The target is a putative quinol monooxygenase from Plasticicumulans sp.

Target sequence: MLTVIARIEARPEFAACLKQAMLALLAPTRAEPGCLAYELLESSDDPALIFFHERWADRDALEAHWQSAHLLAYRDATKGWIDRRELTVLRPVEP

Starting nanobody (VHH), numbered sequentially along the chain: QVQLQESGGGLVQTGGSLRLSCKASGRTDNLVSMAWSRQAPGKQREFVASIDVIDGTTYYSGSVKGRFTVSRDNAKETVYLQMNDLKPEDSAVYYCAAIYLDLGGLVLRLYEYWGRGTQVTVSS

This is the structural model for those sequences.
Amino acid sequence: MLTVIARIEARPEFAACLKQAMLALLAPTRAEPGCLAYELLESSDDPALIFFHERWADRDALEAHWQSAHLLAYRDATKGWIDRRELTVLRPVEP
Amino acid sequence: QVQLQESGGGLVQTGGSLRLSCKASGRTDNLVSMAWSRQAPGKQREFVASIDVIDGTTYYSGSVKGRFTVSRDNAKETVYLQMNDLKPEDSAVYYCAAIYLDLGGLVLRLYEYWGRGTQVTVSS
Repeated sequence: MLTVIARIEARPEFAACLKQAMLALLAPTRAEPGCLAYELLESSDDPALIFFHERWADRDALEAHWQSAHLLAYRDATKGWIDRRELTVLRPVEP
Repeated sequence: QVQLQESGGGLVQTGGSLRLSCKASGRTDNLVSMAWSRQAPGKQREFVASIDVIDGTTYYSGSVKGRFTVSRDNAKETVYLQMNDLKPEDSAVYYCAAIYLDLGGLVLRLYEYWGRGTQVTVSS
């Protein structure tokens, strides 16, 4: 099981459009094999700071997601709307 | 066929206030945001403020944050820019924009429509 946190700093003039494009990712991504959770979150203090919080069954599912038509189209359409993007892939720390 | 008409510009002293308004007509489907930008002579147009039409969230450039307020009436036909504590560097032509996003299928298309602008001049 993998957790993914994507931190996105939107350009303020495009933040509203970016949020709509991000919302449109939720249904097709949640339907992907191996998608266990896919949440869109925004900072309570800065509405231009937006996060995806994701859980994937394994690396193969996550890599298939990165090649999905809906994600690639989203990335292409929105690349000029984002100031900074940071993605972190995580696994649980076992006792 | 989206038409945007700005009004409320004029001459004001440093420290003064103005309220701009912009009425949008023609089409409102897929409207996501209404925004204000400005252009001073010899400079590129720069973002000032915007409002998310769906949830009302507002966004500001750092240069105007705390001094300017963008708002929209409940009829969703008019957006306003309240400009307080005006400075000579705020002098510019202010443009209103309406921003549409088509989300059908895998192709996302953004459409921007701009007004003709209204002059704001801040004297010292």

Every structure and binding outcome described here comes from computational prediction, with nothing measured.

What does D29S+L108F do to the starting nanobody?

Predicted affinity is higher, and this mutant becomes the parent sequence. In CDR3, L108 rests against target A21 and A77; phenylalanine keeps both and also reaches A73 and Y74. Binder position 29, in CDR1, makes no lasting contact before or after. The wider nonpolar contact may help, but the gain cannot be assigned to either change alone.

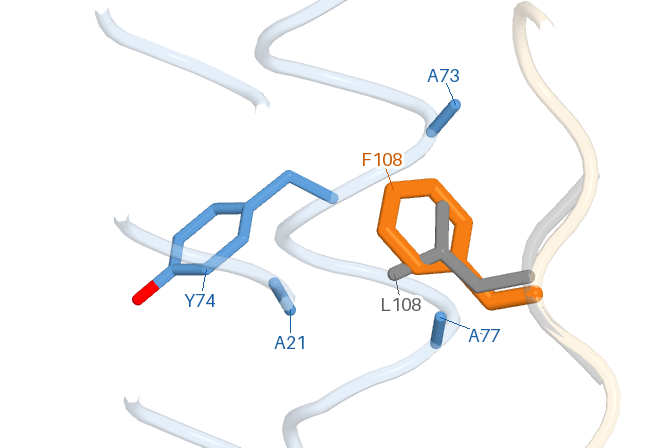
L108F beside target A21, A73, Y74 and A77, with the old side chain gray, the new one orange and target residues blue. Each close-up shows one of several predicted models, with close polar atoms joined by dashes; only those that persist from model to model count as bonds in the text.

How does Y59E+L106H+L110Y compare with the parent sequence?

Its predicted affinity is much lower. In the parent sequence, Y59 lies against target A15, P47 and A48, L106 against A69, H70 and A73, and L110 against F14, C17 and W81. Charged or more polar groups may suit these largely nonpolar patches poorly, though the mutant cannot be placed reliably enough to tell.

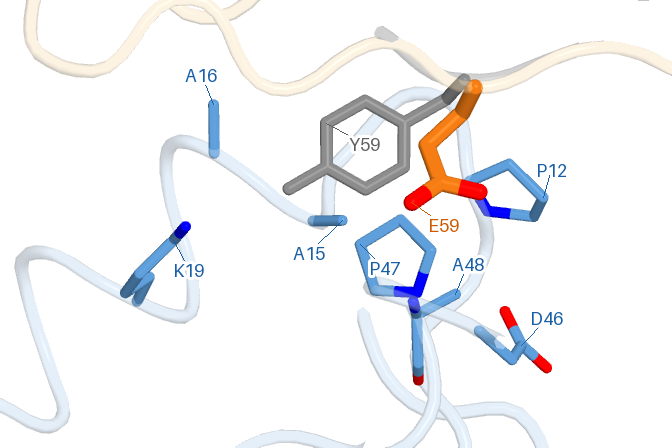
Y59E laid onto the parent sequence's pose, near target A15, P47 and A48.

What happens with S33L alone?

Predicted affinity falls sharply, and no dependable binding arrangement emerges. The binder's S33, in CDR1, only grazes target A16. A reasonable inference is that there is too little room beside this target helix for leucine, so even a lightly touching position can have a size limit.

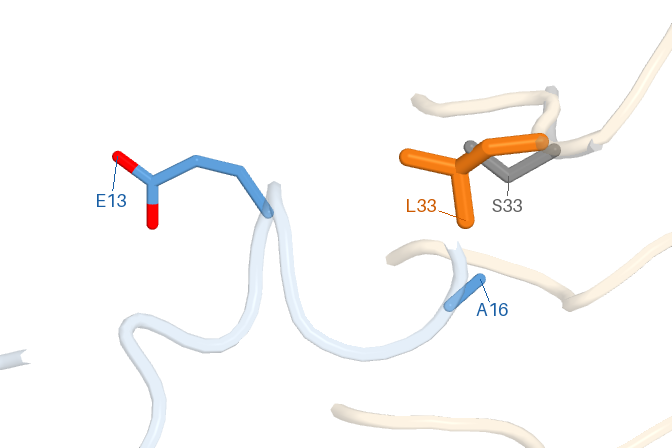
S33L superimposed on the parent sequence's pose, with target E13 and A16.

What comes of L106I+F108A?

The mutant has far lower predicted affinity. Binder L106 covers target A69, H70 and A73, whereas isoleucine just brushes A73. Alanine at binder position 108 gives up the ring's contacts and retains only a faint touch on target A77. Loosening both CDR3 contacts at once probably leaves little to hold this part of the loop against the target's helices.

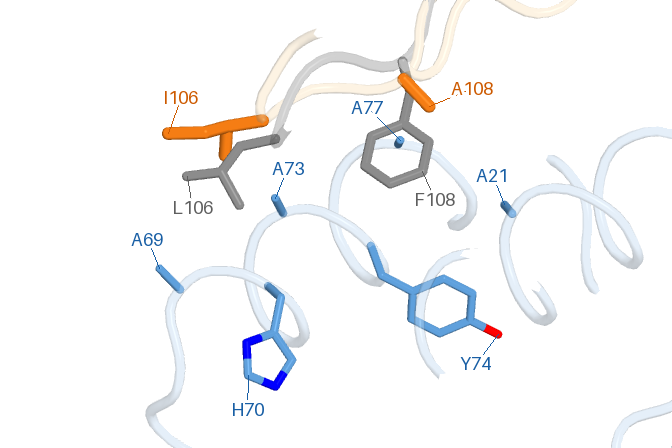
L106I and F108A among target A21, A69, H70, A73, Y74 and A77.

How does the binder respond to D52E+Y59R in CDR2?

Predicted affinity is much lower, with no trustworthy model of the complex. In the parent sequence, D52 sits against target A16 and forms a salt bridge with K19. Glutamate keeps the charge but carries it farther out, while arginine replaces the binder's Y59 ring with a positive charge near that target lysine. Either could disturb the fit.

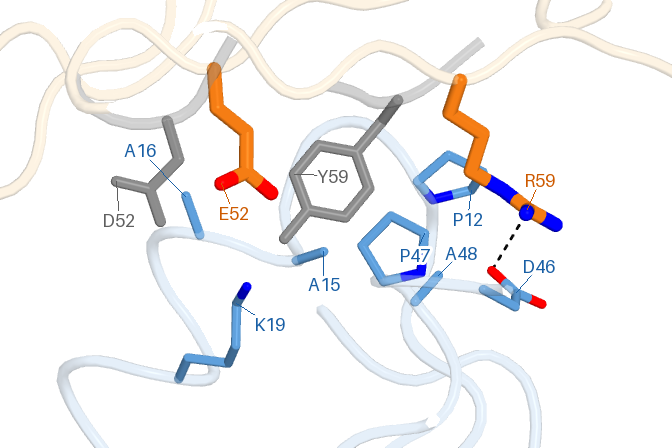
D52E and Y59R near target A15, A16, K19, P47 and A48.

And L103N+L106Y+F108V, all in CDR3?

These leave predicted affinity far lower. Binder position 103 trades its contact with target Q20 for a glancing one with A24. Y106 holds target A69 and H70 but misses A73, and V108 keeps only A77. The binder's I54, Y59 and L101 also lose target Q20, A48 and C17, respectively. Although L101 picks up Q20, the losses suggest a poorer fit across the site.

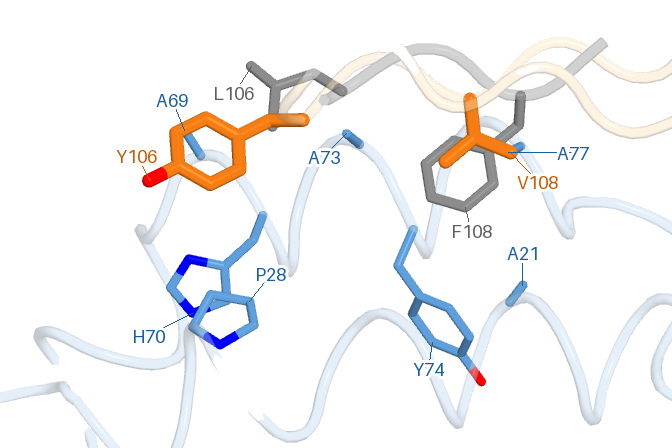
L106Y and F108V with target A21, A69, H70, A73, Y74 and A77.

Where does V32L+L106V+L110P leave the design?

At much lower predicted affinity. Binder L32 meets the same target residues as valine, A16, C17 and Q20, but V106 has no stable contact and P110 loses target C17. The binder's D52 salt bridge to target K19 also goes, as do the contacts of I54 with target Q20 and L101 with target C17. The CDR3 changes look the likelier cause, since valine shortens the reach and proline constrains the backbone.

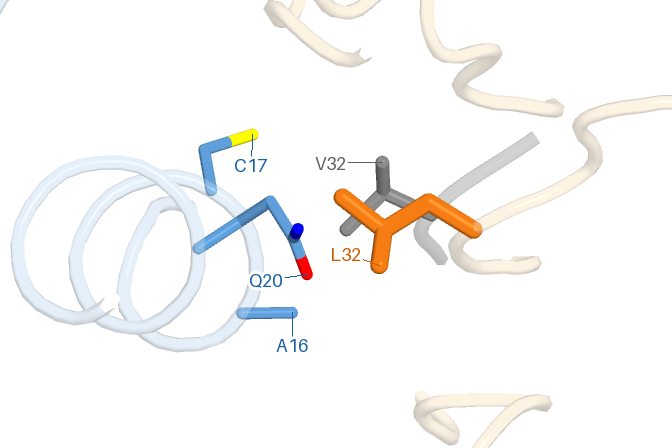
V32L against target A16, C17 and Q20.

What is the effect of D55S+L106I?

Predicted affinity drops a long way. Serine removes the salt bridge from binder D55 to target K19, and the one from D52 disappears too. Here I106 still contacts target A69, H70 and A73, and F108 adds A24, but binder L101 leaves target W81 and L103 leaves Q20. Lost charge pairing is a plausible cause, although isoleucine's different branching may contribute.

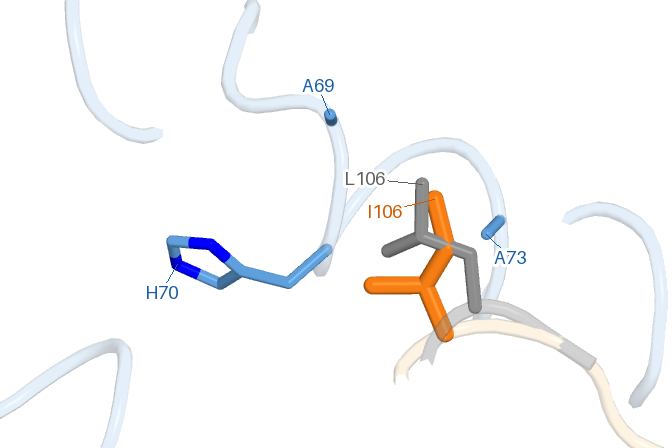
L106I alongside target A69, H70 and A73.

What does I99F do on its own?

It gives higher predicted affinity and is carried into the parent sequence. At this CDR3 position, isoleucine contacts target C17, while phenylalanine settles against target F14. With only one change, the credit belongs to F99. Its broader side chain probably fits well against the target's aromatic ring.

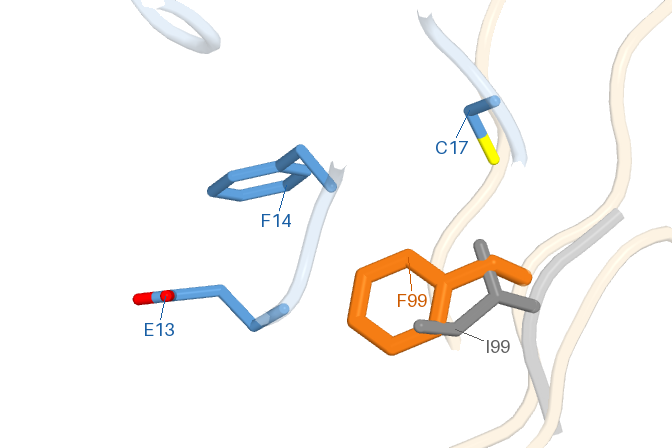
I99F near target E13, F14 and C17.

How does L106S+L110M fare?

Predicted affinity is far lower than for the parent sequence. Binder M110 preserves the contacts with target F14, C17 and W81, and L101 gains target Q20. S106, however, only skims target A69, H70 and A73, where leucine sits snugly. This points to lost hydrophobic contact at position 106, without ruling out a cost from methionine.

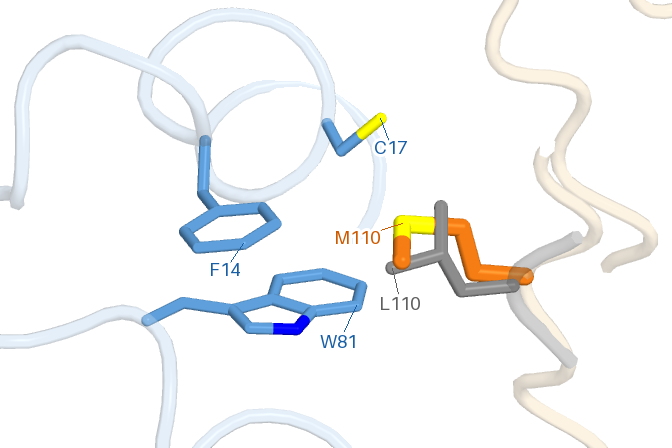
L110M next to target F14, C17 and W81.

What about F99D+L103I?

The pair lowers predicted affinity greatly, and the mutant's position on the target is uncertain. In the parent sequence, F99 meets target F14 and L103 meets Q20. Aspartate would put a negative charge beside a nonpolar ring and near target E13, which seems more disruptive than exchanging leucine for its isomer.

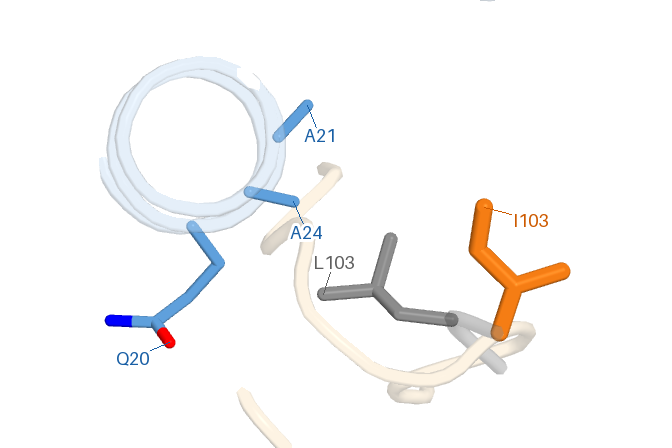
L103I overlaid on the parent sequence's pose, with target Q20, A21 and A24.

What follows from V32A+F99P?

Much lower predicted affinity follows, again without a reliable bound structure. Alanine trims the binder side chain that covers target A16, C17 and Q20. Proline removes the ring facing target F14 and may reshape the base of CDR3. Both changes would take contact surface away from the same target helix.

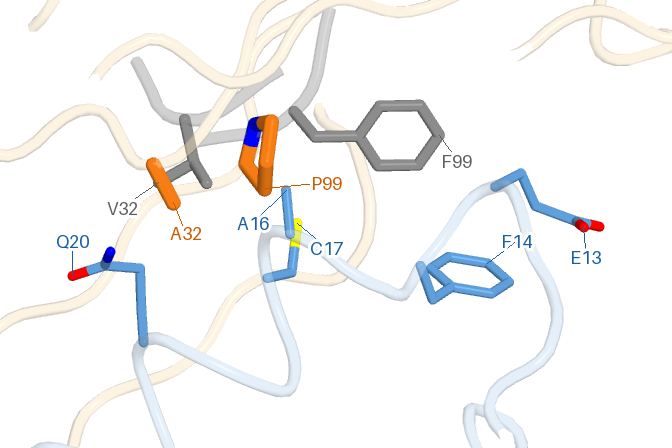
V32A and F99P beside target E13, F14, A16, C17 and Q20.

How does Y59V+F108V turn out?

Predicted affinity is about the same, and the parent sequence stays. Binder V59 keeps target P47 and exchanges A15 and A48 for P12. V108 retains only target A77, while binder L103 takes up target A21. The new contacts may offset the losses; evidently neither aromatic ring is essential in this combination.

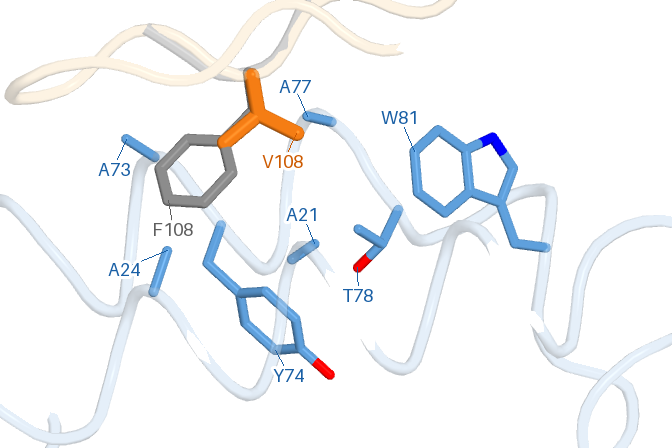
F108V with target A21, A24, A73, Y74 and A77.

What happens with I54K+L103I+E112I?

Predicted affinity is higher, and all three changes join the parent sequence. Binder position 103 moves from target Q20 to A24, and K54 only brushes Q20, where isoleucine makes fuller contact. Position 112 grazes target F14 with either side chain. Elsewhere, binder Y59 gains contact with target P12 and a hydrogen bond to K19, and F99 reaches target E13. A subtle reseating may explain the gain, but no single change can be credited.

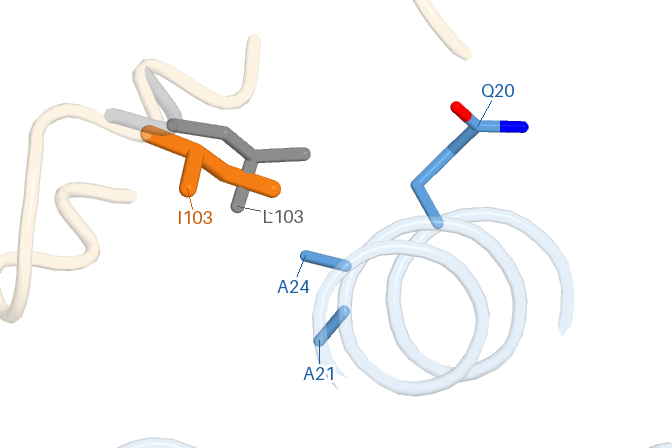
L103I near target Q20, A21 and A24.

What if F108L restores the original leucine?

Predicted affinity is essentially unchanged, so F108 is kept. Leucine lets go of target A73 but still meets A21, Y74 and A77. An aliphatic side chain appears sufficient in this setting, which cautions against crediting the earlier D29S+L108F gain to the ring alone.

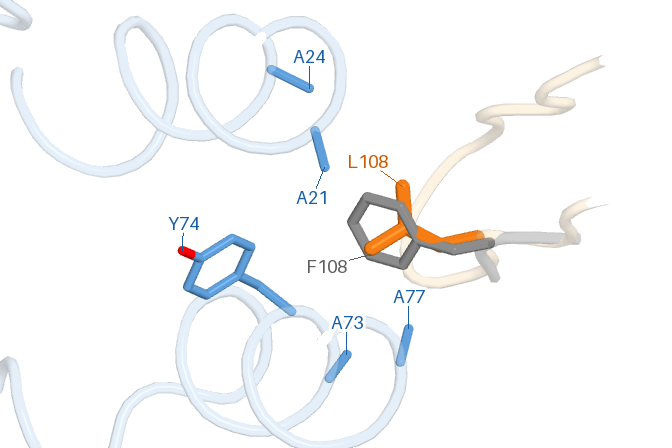
F108L facing target A21, A73, Y74 and A77.

How does L31V+L110P affect the binder?

It lowers predicted affinity. Binder position 31 has no persistent target contact with either residue. In the current parent sequence, L110 touches target F14 and W81, and proline keeps only W81. Less coverage of this aromatic patch, or a more constrained CDR3 backbone, could account for the decline.

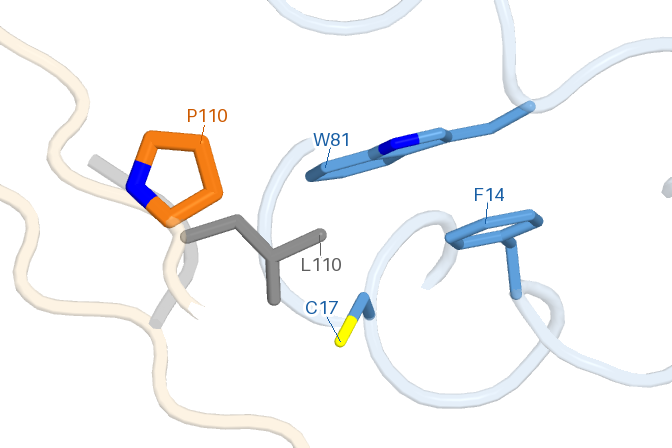
L110P beside target F14, C17 and W81.

What results from S33N+I103P?

This mutant's predicted affinity is lower. Binder N33 makes fuller contact with target A16 than serine does, but P103 loses target A24. Binder F108 shifts onto A24 and away from target A73, Y74 and A77. Proline may be redirecting CDR3, though crowding by asparagine is also possible.

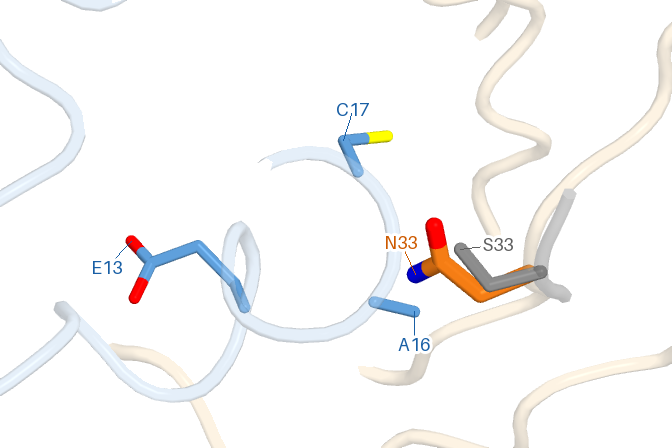
S33N near target E13, A16 and C17.

What does S33G+F108Y do?

Predicted affinity stays roughly level, and neither change is adopted. Binder G33 grazes target A16 as serine does, and Y108 keeps the contacts of phenylalanine. Binder S50 gains a hydrogen bond to the backbone of target P12, D52 a salt bridge to target K19, and K54 closer contact with target Q20. In exchange, binder V32 loses target A16 and Y59 its hydrogen bond to K19, so the gains and losses may cancel.

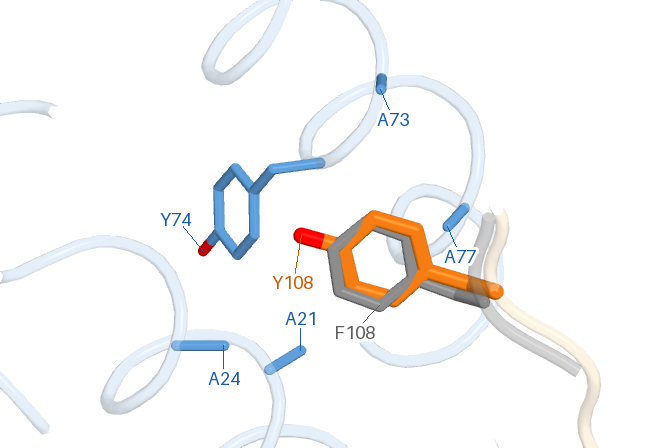
F108Y among target A21, A73, Y74 and A77.

Which design is best overall?

It is the one carrying D29S+I54K+I99F+L103I+L108F+E112I. Its predicted affinity is far higher than the starting nanobody's, and its interface is modelled with confidence.

Final sequence: QVQLQESGGGLVQTGGSLRLSCKASGRTSNLVSMAWSRQAPGKQREFVASIDVKDGTTYYSGSVKGRFTVSRDNAKETVYLQMNDLKPEDSAVYYCAAFYLDIGGLVFRLYIYWGRGTQVTVSS

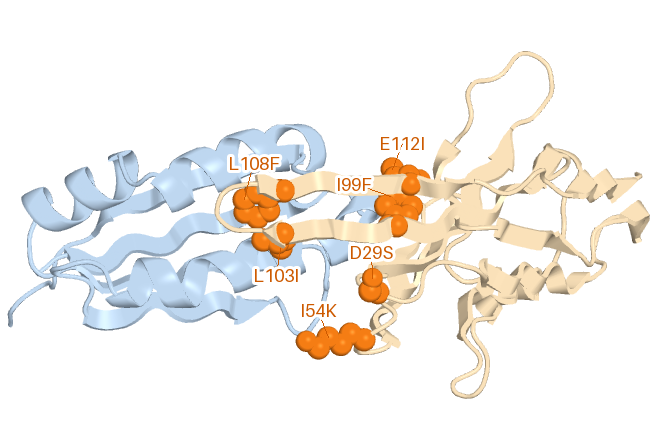
The whole final complex, with the target pale blue, the binder pale orange and the side chains that differ from the start as orange spheres.

What does this target want from a binder?

The predictions favor a hydrophobic CDR3 spread over the target's helices. The clearest preference is phenylalanine at binder position 99, against target E13, F14 and C17. Binder L101 and L110 cover the patch formed by target F14, C17 and W81, and I103 meets target A24. Leucine appears preferred at binder position 106, on target A69, H70 and A73: every mutant replacing it has much lower predicted affinity, although each carries other changes. Position 108 is more tolerant, with phenylalanine, leucine, tyrosine and, in one combination, valine performing comparably.

Outside CDR3, the favored binder keeps V32 on target A16, C17 and Q20, a small serine or glycine at 33, and framework F47 on target P12 and E13. It also keeps the acidic D52 and D55, which pair with target K19 in some models, and T57 and Y59 on target P47, though valine at 59 is tolerated in one mutant.

The predictions disfavor bulk at binder position 33. Less certainly, because the changes come in combinations, they also disfavor charge at 59 or 99, loss of D55, alanine at 32 or 108, and proline at 99, 103 or 110.